# Mutating a nanobody against an Alteromonadales acetyltransferase

Target, an acetyltransferase from Alteromonadales: MEIRQASLDELLAVLTQIPEMQQLNDVAALQARIGERPYLALVAYRQQQPVACKLGYEWDQHTFYSWLGGVLPEQRKSGLAQRLLEQQQLWARQHGYQTMRVKSMNRYPNMLRLLINNGYQIVDYEHRGSPDNAKIYFAKSL

Starting nanobody (numbered sequentially, like the target): QVQLVESGGGLVQAGGSLRLSCAASGSLTNISQEGWYRQAPGKQRELVAAIYARGKINYADSVKGRFTLSRDNAKNTVYLQMNSLKPEDTAVYYCNVDDWREYWGQGTQVTVSS

A model of the two together, with the target as the first chain:
Amino acid sequence: MEIRQASLDELLAVLTQIPEMQQLNDVAALQARIGERPYLALVAYRQQQPVACKLGYEWDQHTFYSWLGGVLPEQRKSGLAQRLLEQQQLWARQHGYQTMRVKSMNRYPNMLRLLINNGYQIVDYEHRGSPDNAKIYFAKSL
Amino acid sequence: QVQLVESGGGLVQAGGSLRLSCAASGSLTNISQEGWYRQAPGKQRELVAAIYARGKINYADSVKGRFTLSRDNAKNTVYLQMNSLKPEDTAVYYCNVDDWREYWGQGTQVTVSS
């Protein structure tokens, strides 16, 4: 099991295999959203096969934003999401960021549990017509 | 509550210029990104230009050198100066601000005739 920095191409190769992430299938779209901002793309490998990923970019000079990520269904329950979260936080702290930010939704309960278990706090809730469509905003001091 | 008020779209001949404006009403306290996206008929929405929290500006390759994004801090307004317009620039242009929450304008039509 190895986690390393990877290209957006490598990260997208994992994302396109995750059913919940099918709407983001274009490297150009990822690059366009990140723009010229510092970013971190992490990919986890098992036997040289990419099985999980996490992508974030600079929100501002003090805050790193965790944008996208996921674990292949067959690799879930192996602690990969936890390890990726820890690596991202370490990288962000080493690069001078003081806060992590994450957005999630009620339809992703495993992500909500992961965030709460790791000391993230809910700092905002955006009602978008239904509980399932609401956005839940998290922050953590590093 | 934040509202984005867009203006400046319209019909112009190829080679012409337009200036889009996006004024934010309300308090924006933690802006990460503000700028413009566009969507042509039958195509996906794409980034045109964005300015980030630390002041860097990113342009799509297709508009680099022709479009200029700028901000007037006194008016809390972002401008997109579009020069040397081409028919392929025809699209609905959307103002976008990413501040804790993400906001979008309603869109303004830009049409460039041959």

All structures and binding effects here are computed, and only experiments could confirm them.

Mutant 1. Y52→W/R101→G came out far behind the starting design in the prediction. The binder's Y52, in CDR2, had rested against target G35 and R37. Its R101, in CDR3, had formed a salt bridge with target D124, hydrogen-bonded to the Y125 backbone and lain against E126 and Y137. Glycine can supply none of those side-chain contacts, but the mutant could not be placed reliably, and either mutation may have contributed.

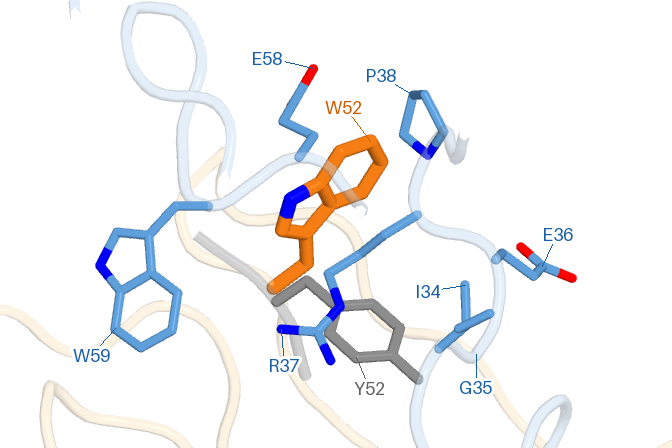
Y52→W near target G35, E36 and R37, with the old side chain gray, the new one orange and target residues blue. These views use one predicted model apiece and draw its polar contacts as dashes; the text goes by what most predictions agree on, which may be fewer bonds.

Mutant 2. A53→R, in CDR2, was expected to hurt. The arginine kept alanine's contact with target D60 and added a hydrogen bond to the W59 backbone, while the binder's Y52 and W100 also gained contacts. However, it formed no salt bridge with D60, and neighboring binder residue R54 lost touch with target Q61. The contacts do not clearly explain the loss.

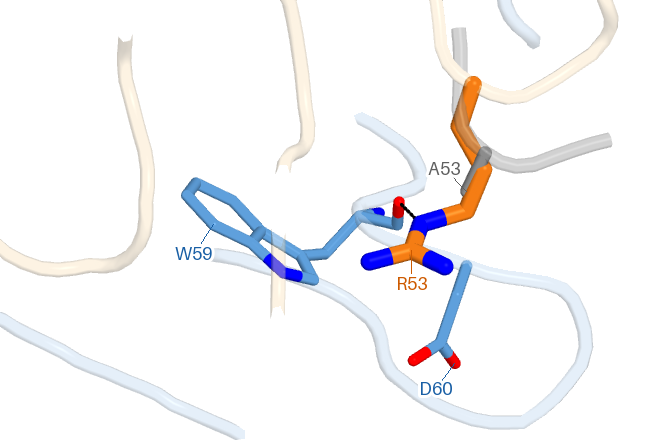
A53→R beside target W59 and D60.

Mutant 3. S32→G/R54→K was inferior by the score. The binder's S32, in CDR1, had touched target W59 and hydrogen-bonded to its backbone and to R37; glycine kept only a backbone hydrogen bond to R37. Lysine preserved the salt bridge from binder position 54 to target E58 but lost Q61, and binder A53 left D60. New contacts from the binder's Y52 and W100 apparently did not compensate.

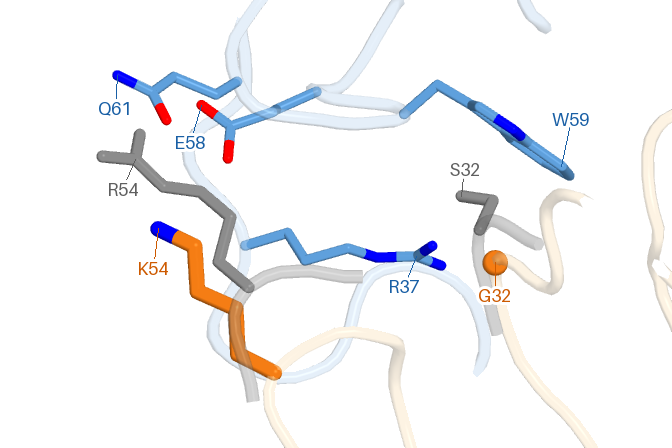
S32→G/R54→K with target R37, E58, W59 and Q61.

Mutant 4. With R54→F/N58→K, both in CDR2, the predicted loss was large. Phenylalanine removed the positive charge that had paired with target E58, while lysine replaced an asparagine lying against target E36. Losing the salt bridge is a plausible cause, although no dependable binding arrangement emerged to show it.

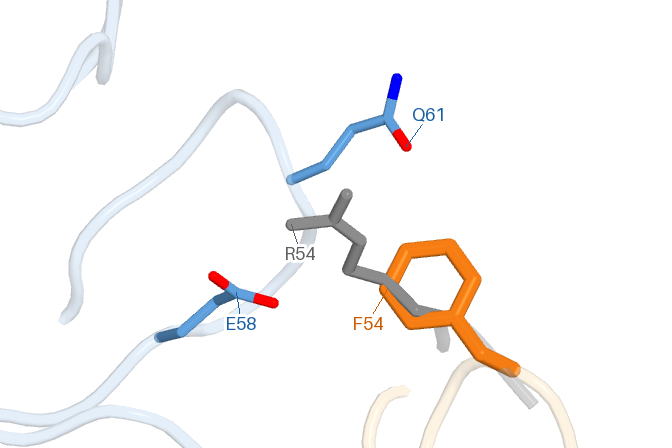
R54→F next to target E58 and Q61.

Mutant 5. Y52→W/E102→D was computed to be strongly unfavorable. Tryptophan lay against target E36, R37 and P38, giving up tyrosine's contact with G35. In CDR3, the shorter aspartate retained the salt bridge to target R33, and the binder made further contacts with target R33 and R37. The larger ring may have sat poorly on this loop, though its effect was not isolated.

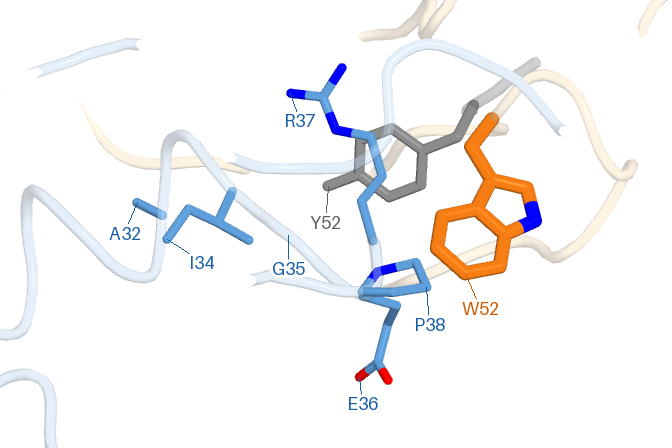
Y52→W along the target stretch from A32 to P38.

Mutant 6. S32→T/N58→D fell far behind in the prediction and yielded no trustworthy model of the complex. Threonine added a methyl group where the binder's serine had fitted between target R37 and W59. Aspartate put a negative charge at a position that had touched the acidic target E36. Crowding and repulsion were both possible.

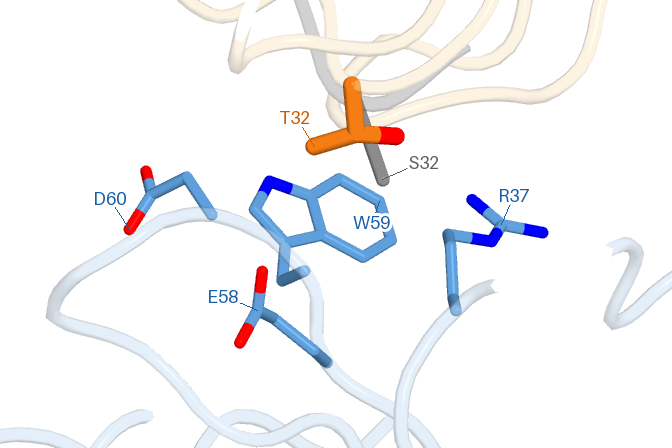
S32→T among target R37, E58, W59 and D60.

Mutant 7. Y52→F/W100→F was superior by the score and replaced the starting design as the best so far. F52 kept the contacts with target G35 and R37 without tyrosine's hydroxyl. In CDR3, W100 had touched only target R101, whereas F100 nestled among W59, Y65, R101, V102, K103 and Y137 and hydrogen-bonded to K103 through its backbone. The smaller ring appeared to fit this pocket of aromatic and long basic side chains better, though the two mutations were only scored together.

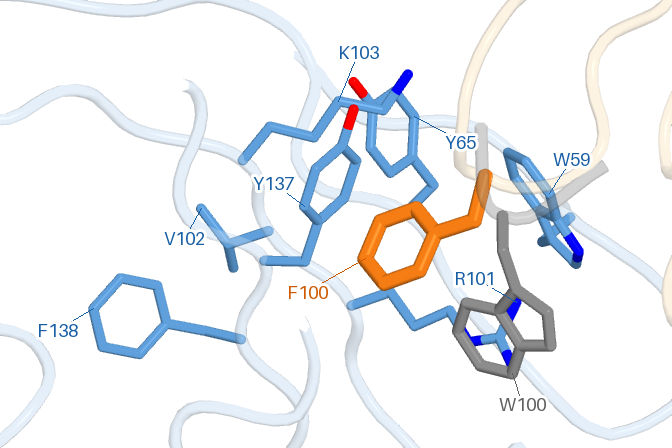
W100→F surrounded by target W59, Y65, R101, V102, K103 and Y137.

Mutant 8. Q33→D/R54→Y, added to those two phenylalanines, was expected to hurt badly. The binder's Q33, in CDR1, had hydrogen-bonded to target R37, and aspartate might in principle have paired with that arginine. Tyrosine, however, could not replace the salt bridge to target E58. With the mutant's placement uncertain, the cause remained open.

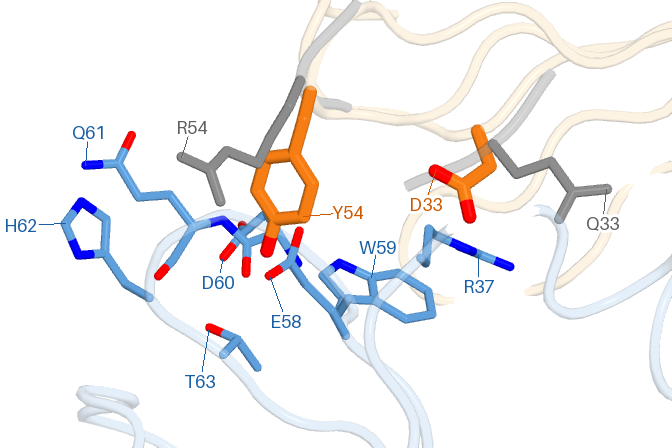
Q33→D/R54→Y laid onto the earlier design's pose, near target R37, E58, W59 and Q61.

Mutant 9. N30→S/K56→G brought a predicted gain, and both mutations joined the best design so far. In CDR1, serine kept asparagine's backbone hydrogen bond to target W59 and added hydrogen bonds to W59 and target R101, which asparagine had merely touched. In CDR2, glycine gave up lysine's salt bridge to target E36, while binder N58 gained contact with G35. The new hydrogen bonds or a more flexible loop may have outweighed the lost charge pair.

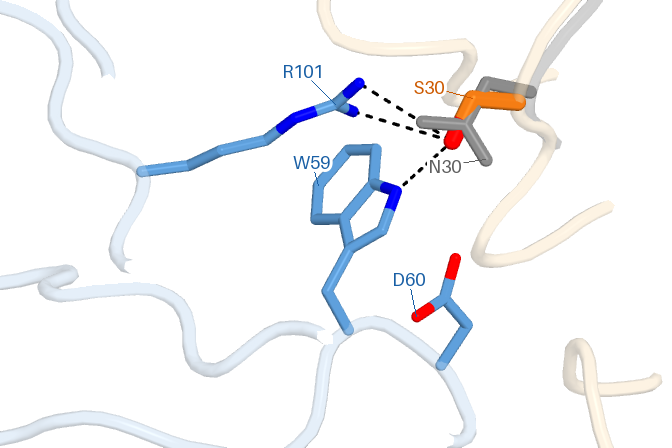
N30→S with target W59, D60 and R101.

Mutant 10. F52→V/F100→M was far inferior by the score to the best design so far. Valine touched target R37 but not G35, and methionine kept only Y137 from the pocket that phenylalanine had filled. The binder's S30 also traded its hydrogen bond to target R101 for one to D60. Both new side chains were hydrophobic, suggesting that a flat ring's shape mattered at one or both sites.

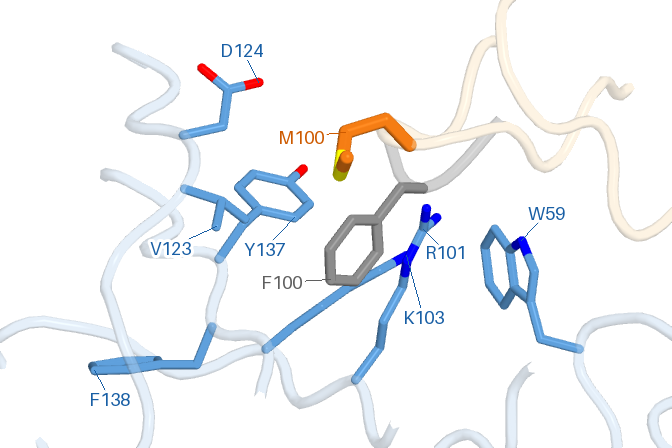
F100→M near target W59, R101, K103 and Y137.

Mutant 11. F52→I alone produced a large predicted loss. Like valine, isoleucine held on to target R37 but lost G35, and the binder's S30 again lost its hydrogen bond to target R101. Glycine leaves the target's backbone exposed, and a flat ring can probably cover it better than a branched side chain.

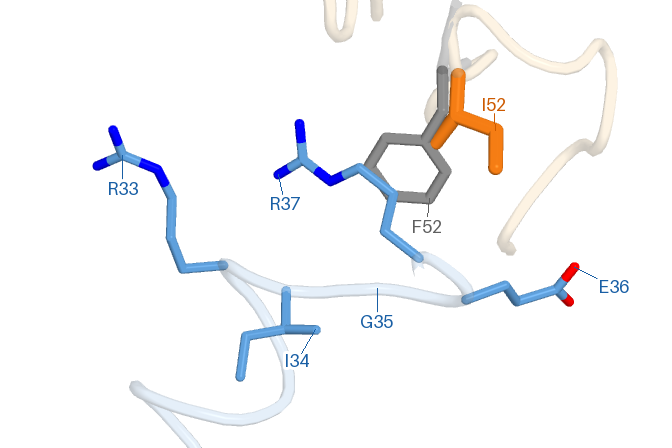
F52→I against the target stretch from R33 to R37.

Mutant 12. For S32→W/F100→Y, the computed effect was strongly unfavorable, and no credible complex was found. Tryptophan put a bulky ring in place of the serine that had hydrogen-bonded to target R37 and W59. Tyrosine added a hydroxyl to the ring in the pocket by target Y65 and K103. Either could have crowded a close fit.

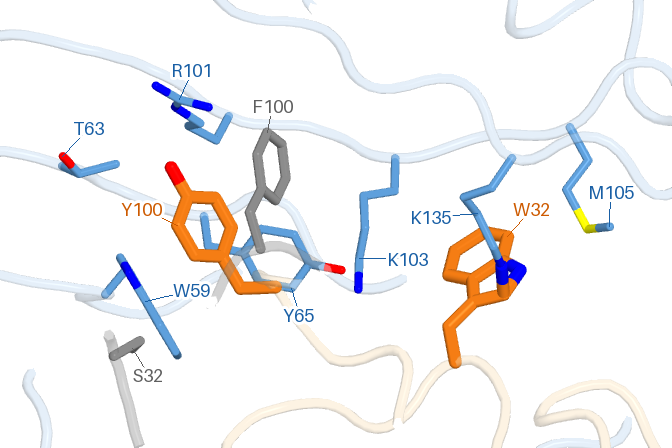
S32→W/F100→Y with target W59, Y65, R101 and K103.

Mutant 13. D98→I/D99→W, both in CDR3, came out far behind in the prediction. D98 had formed salt bridges with target R33 and K103; isoleucine lost both, keeping only the contact with W59. Position 99 had only grazed the target, and tryptophan did little more. Hydrogen bonds from the binder's S30 and framework Y37 also disappeared. Removing the acid between two positive target residues was the likeliest cause.

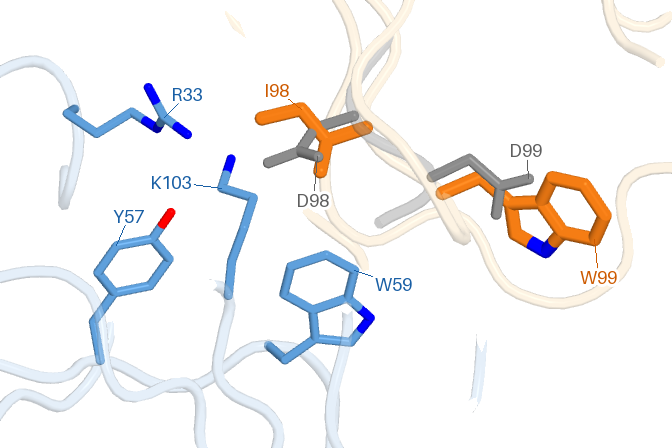
D98→I/D99→W near target R33, Y57, W59 and K103.

Mutant 14. S32→T, this time by itself, was expected to hurt severely and again left the binder without a reliable position on the target. Threonine retains a hydroxyl, so its extra methyl group probably interfered with the fit against target R37 and W59. This mutation may therefore have been enough to account for mutant 6.

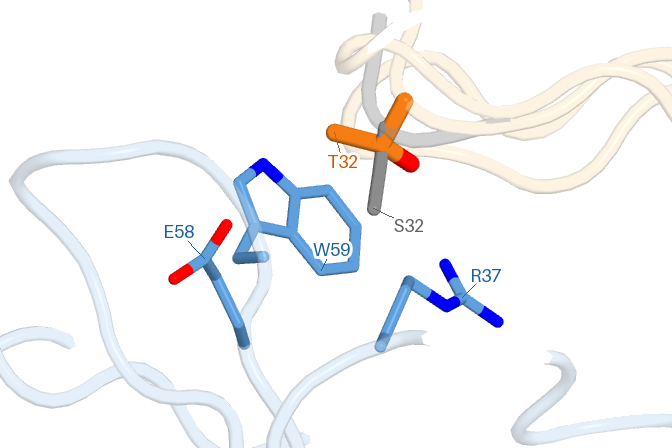
S32→T beside target R37, E58 and W59.

Mutant 15. Q33→F was computed to be favorable and was kept in the best design so far. Phenylalanine lost glutamine's hydrogen bond to target R37 but still lay against target R33, and an aromatic face is well suited to an arginine. The binder also gained hydrogen bonds from its S32 backbone to target R37 and from N96 to target R33, so the ring may have helped settle both arginines.

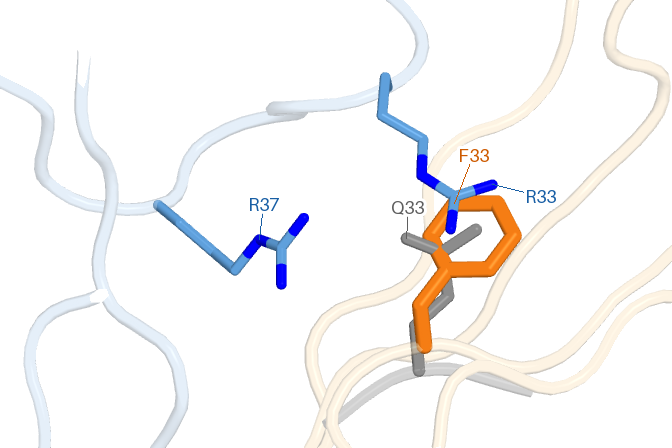
Q33→F with target R33 and R37.

Mutant 16. R54→Y/N58→L was much inferior by the score, with no convincing bound structure. Tyrosine removed the charge facing target E58. The binder's N58 had by then come to touch target G35 and hydrogen-bond to the A32 backbone, a bond that leucine's side chain cannot make. Every mutant with a ring at position 54 had now fared very poorly, though each carried a second mutation.

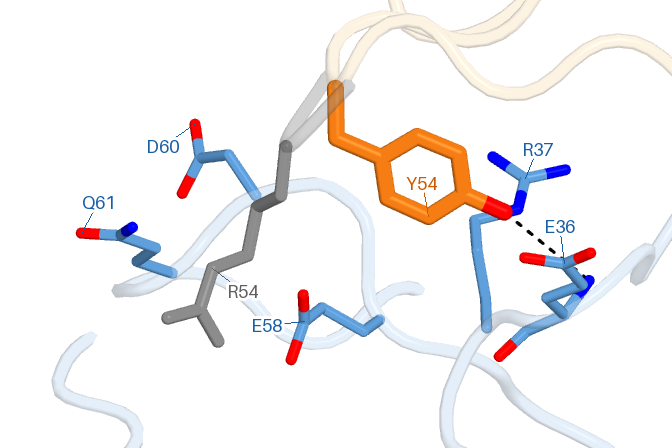
R54→Y near target E58, D60 and Q61.

Mutant 17. R101→T led to a predicted loss. Threonine lost the salt bridge to target D124 and the hydrogen bond to the Y125 backbone, and only brushed E126 and Y137. This acidic stretch of strand appeared to need arginine's reach and positive charge.

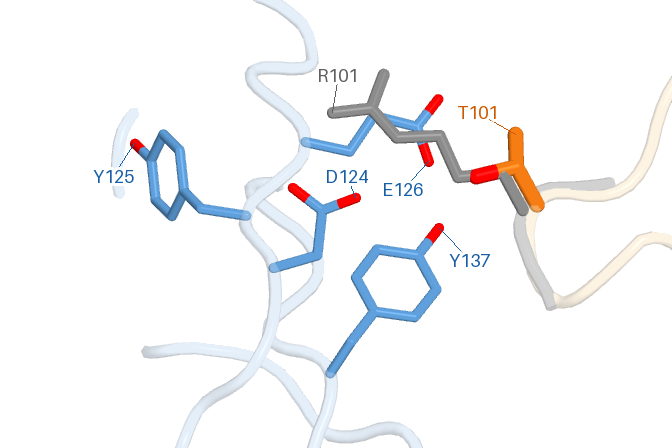
R101→T facing target D124, Y125, E126 and Y137.

The best design overall was mutant 15, carrying N30→S/Q33→F/Y52→F/K56→G/W100→F. It came out far ahead of the start in the prediction, with a confidently modelled interface.

Final nanobody: QVQLVESGGGLVQAGGSLRLSCAASGSLTSISFEGWYRQAPGKQRELVAAIFARGGINYADSVKGRFTLSRDNAKNTVYLQMNSLKPEDTAVYYCNVDDFREYWGQGTQVTVSS

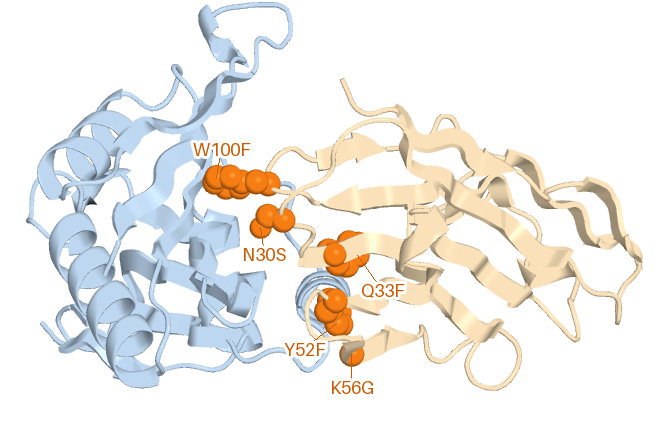
The final complex, with the target pale blue, the binder pale orange and the side chains that differ from the start as orange spheres.

Against this target, the predictions favored phenylalanine at three binder positions: 100 in the pocket lined by target W59, Y65, R101, V102, K103 and Y137; 52 across target I34, G35 and R37; and 33 against target R33. They favored small hydroxyl side chains near target W59, with serine at binder position 32 and, alongside glycine at 56, at 30. The best design also kept matching charges: binder R54 for target E58, binder R101 for target D124, binder D98 for target R33 and K103, and binder E102 for target R33.

The clearest changes to avoid, each computed to be unfavorable on its own, were threonine at binder position 32 or 101, isoleucine at 52 and arginine at 53. Paired mutations also argued, less directly, against tryptophan at 32 or 52, rings at 54, a hydrophobic residue at 98, and methionine or tyrosine at 100.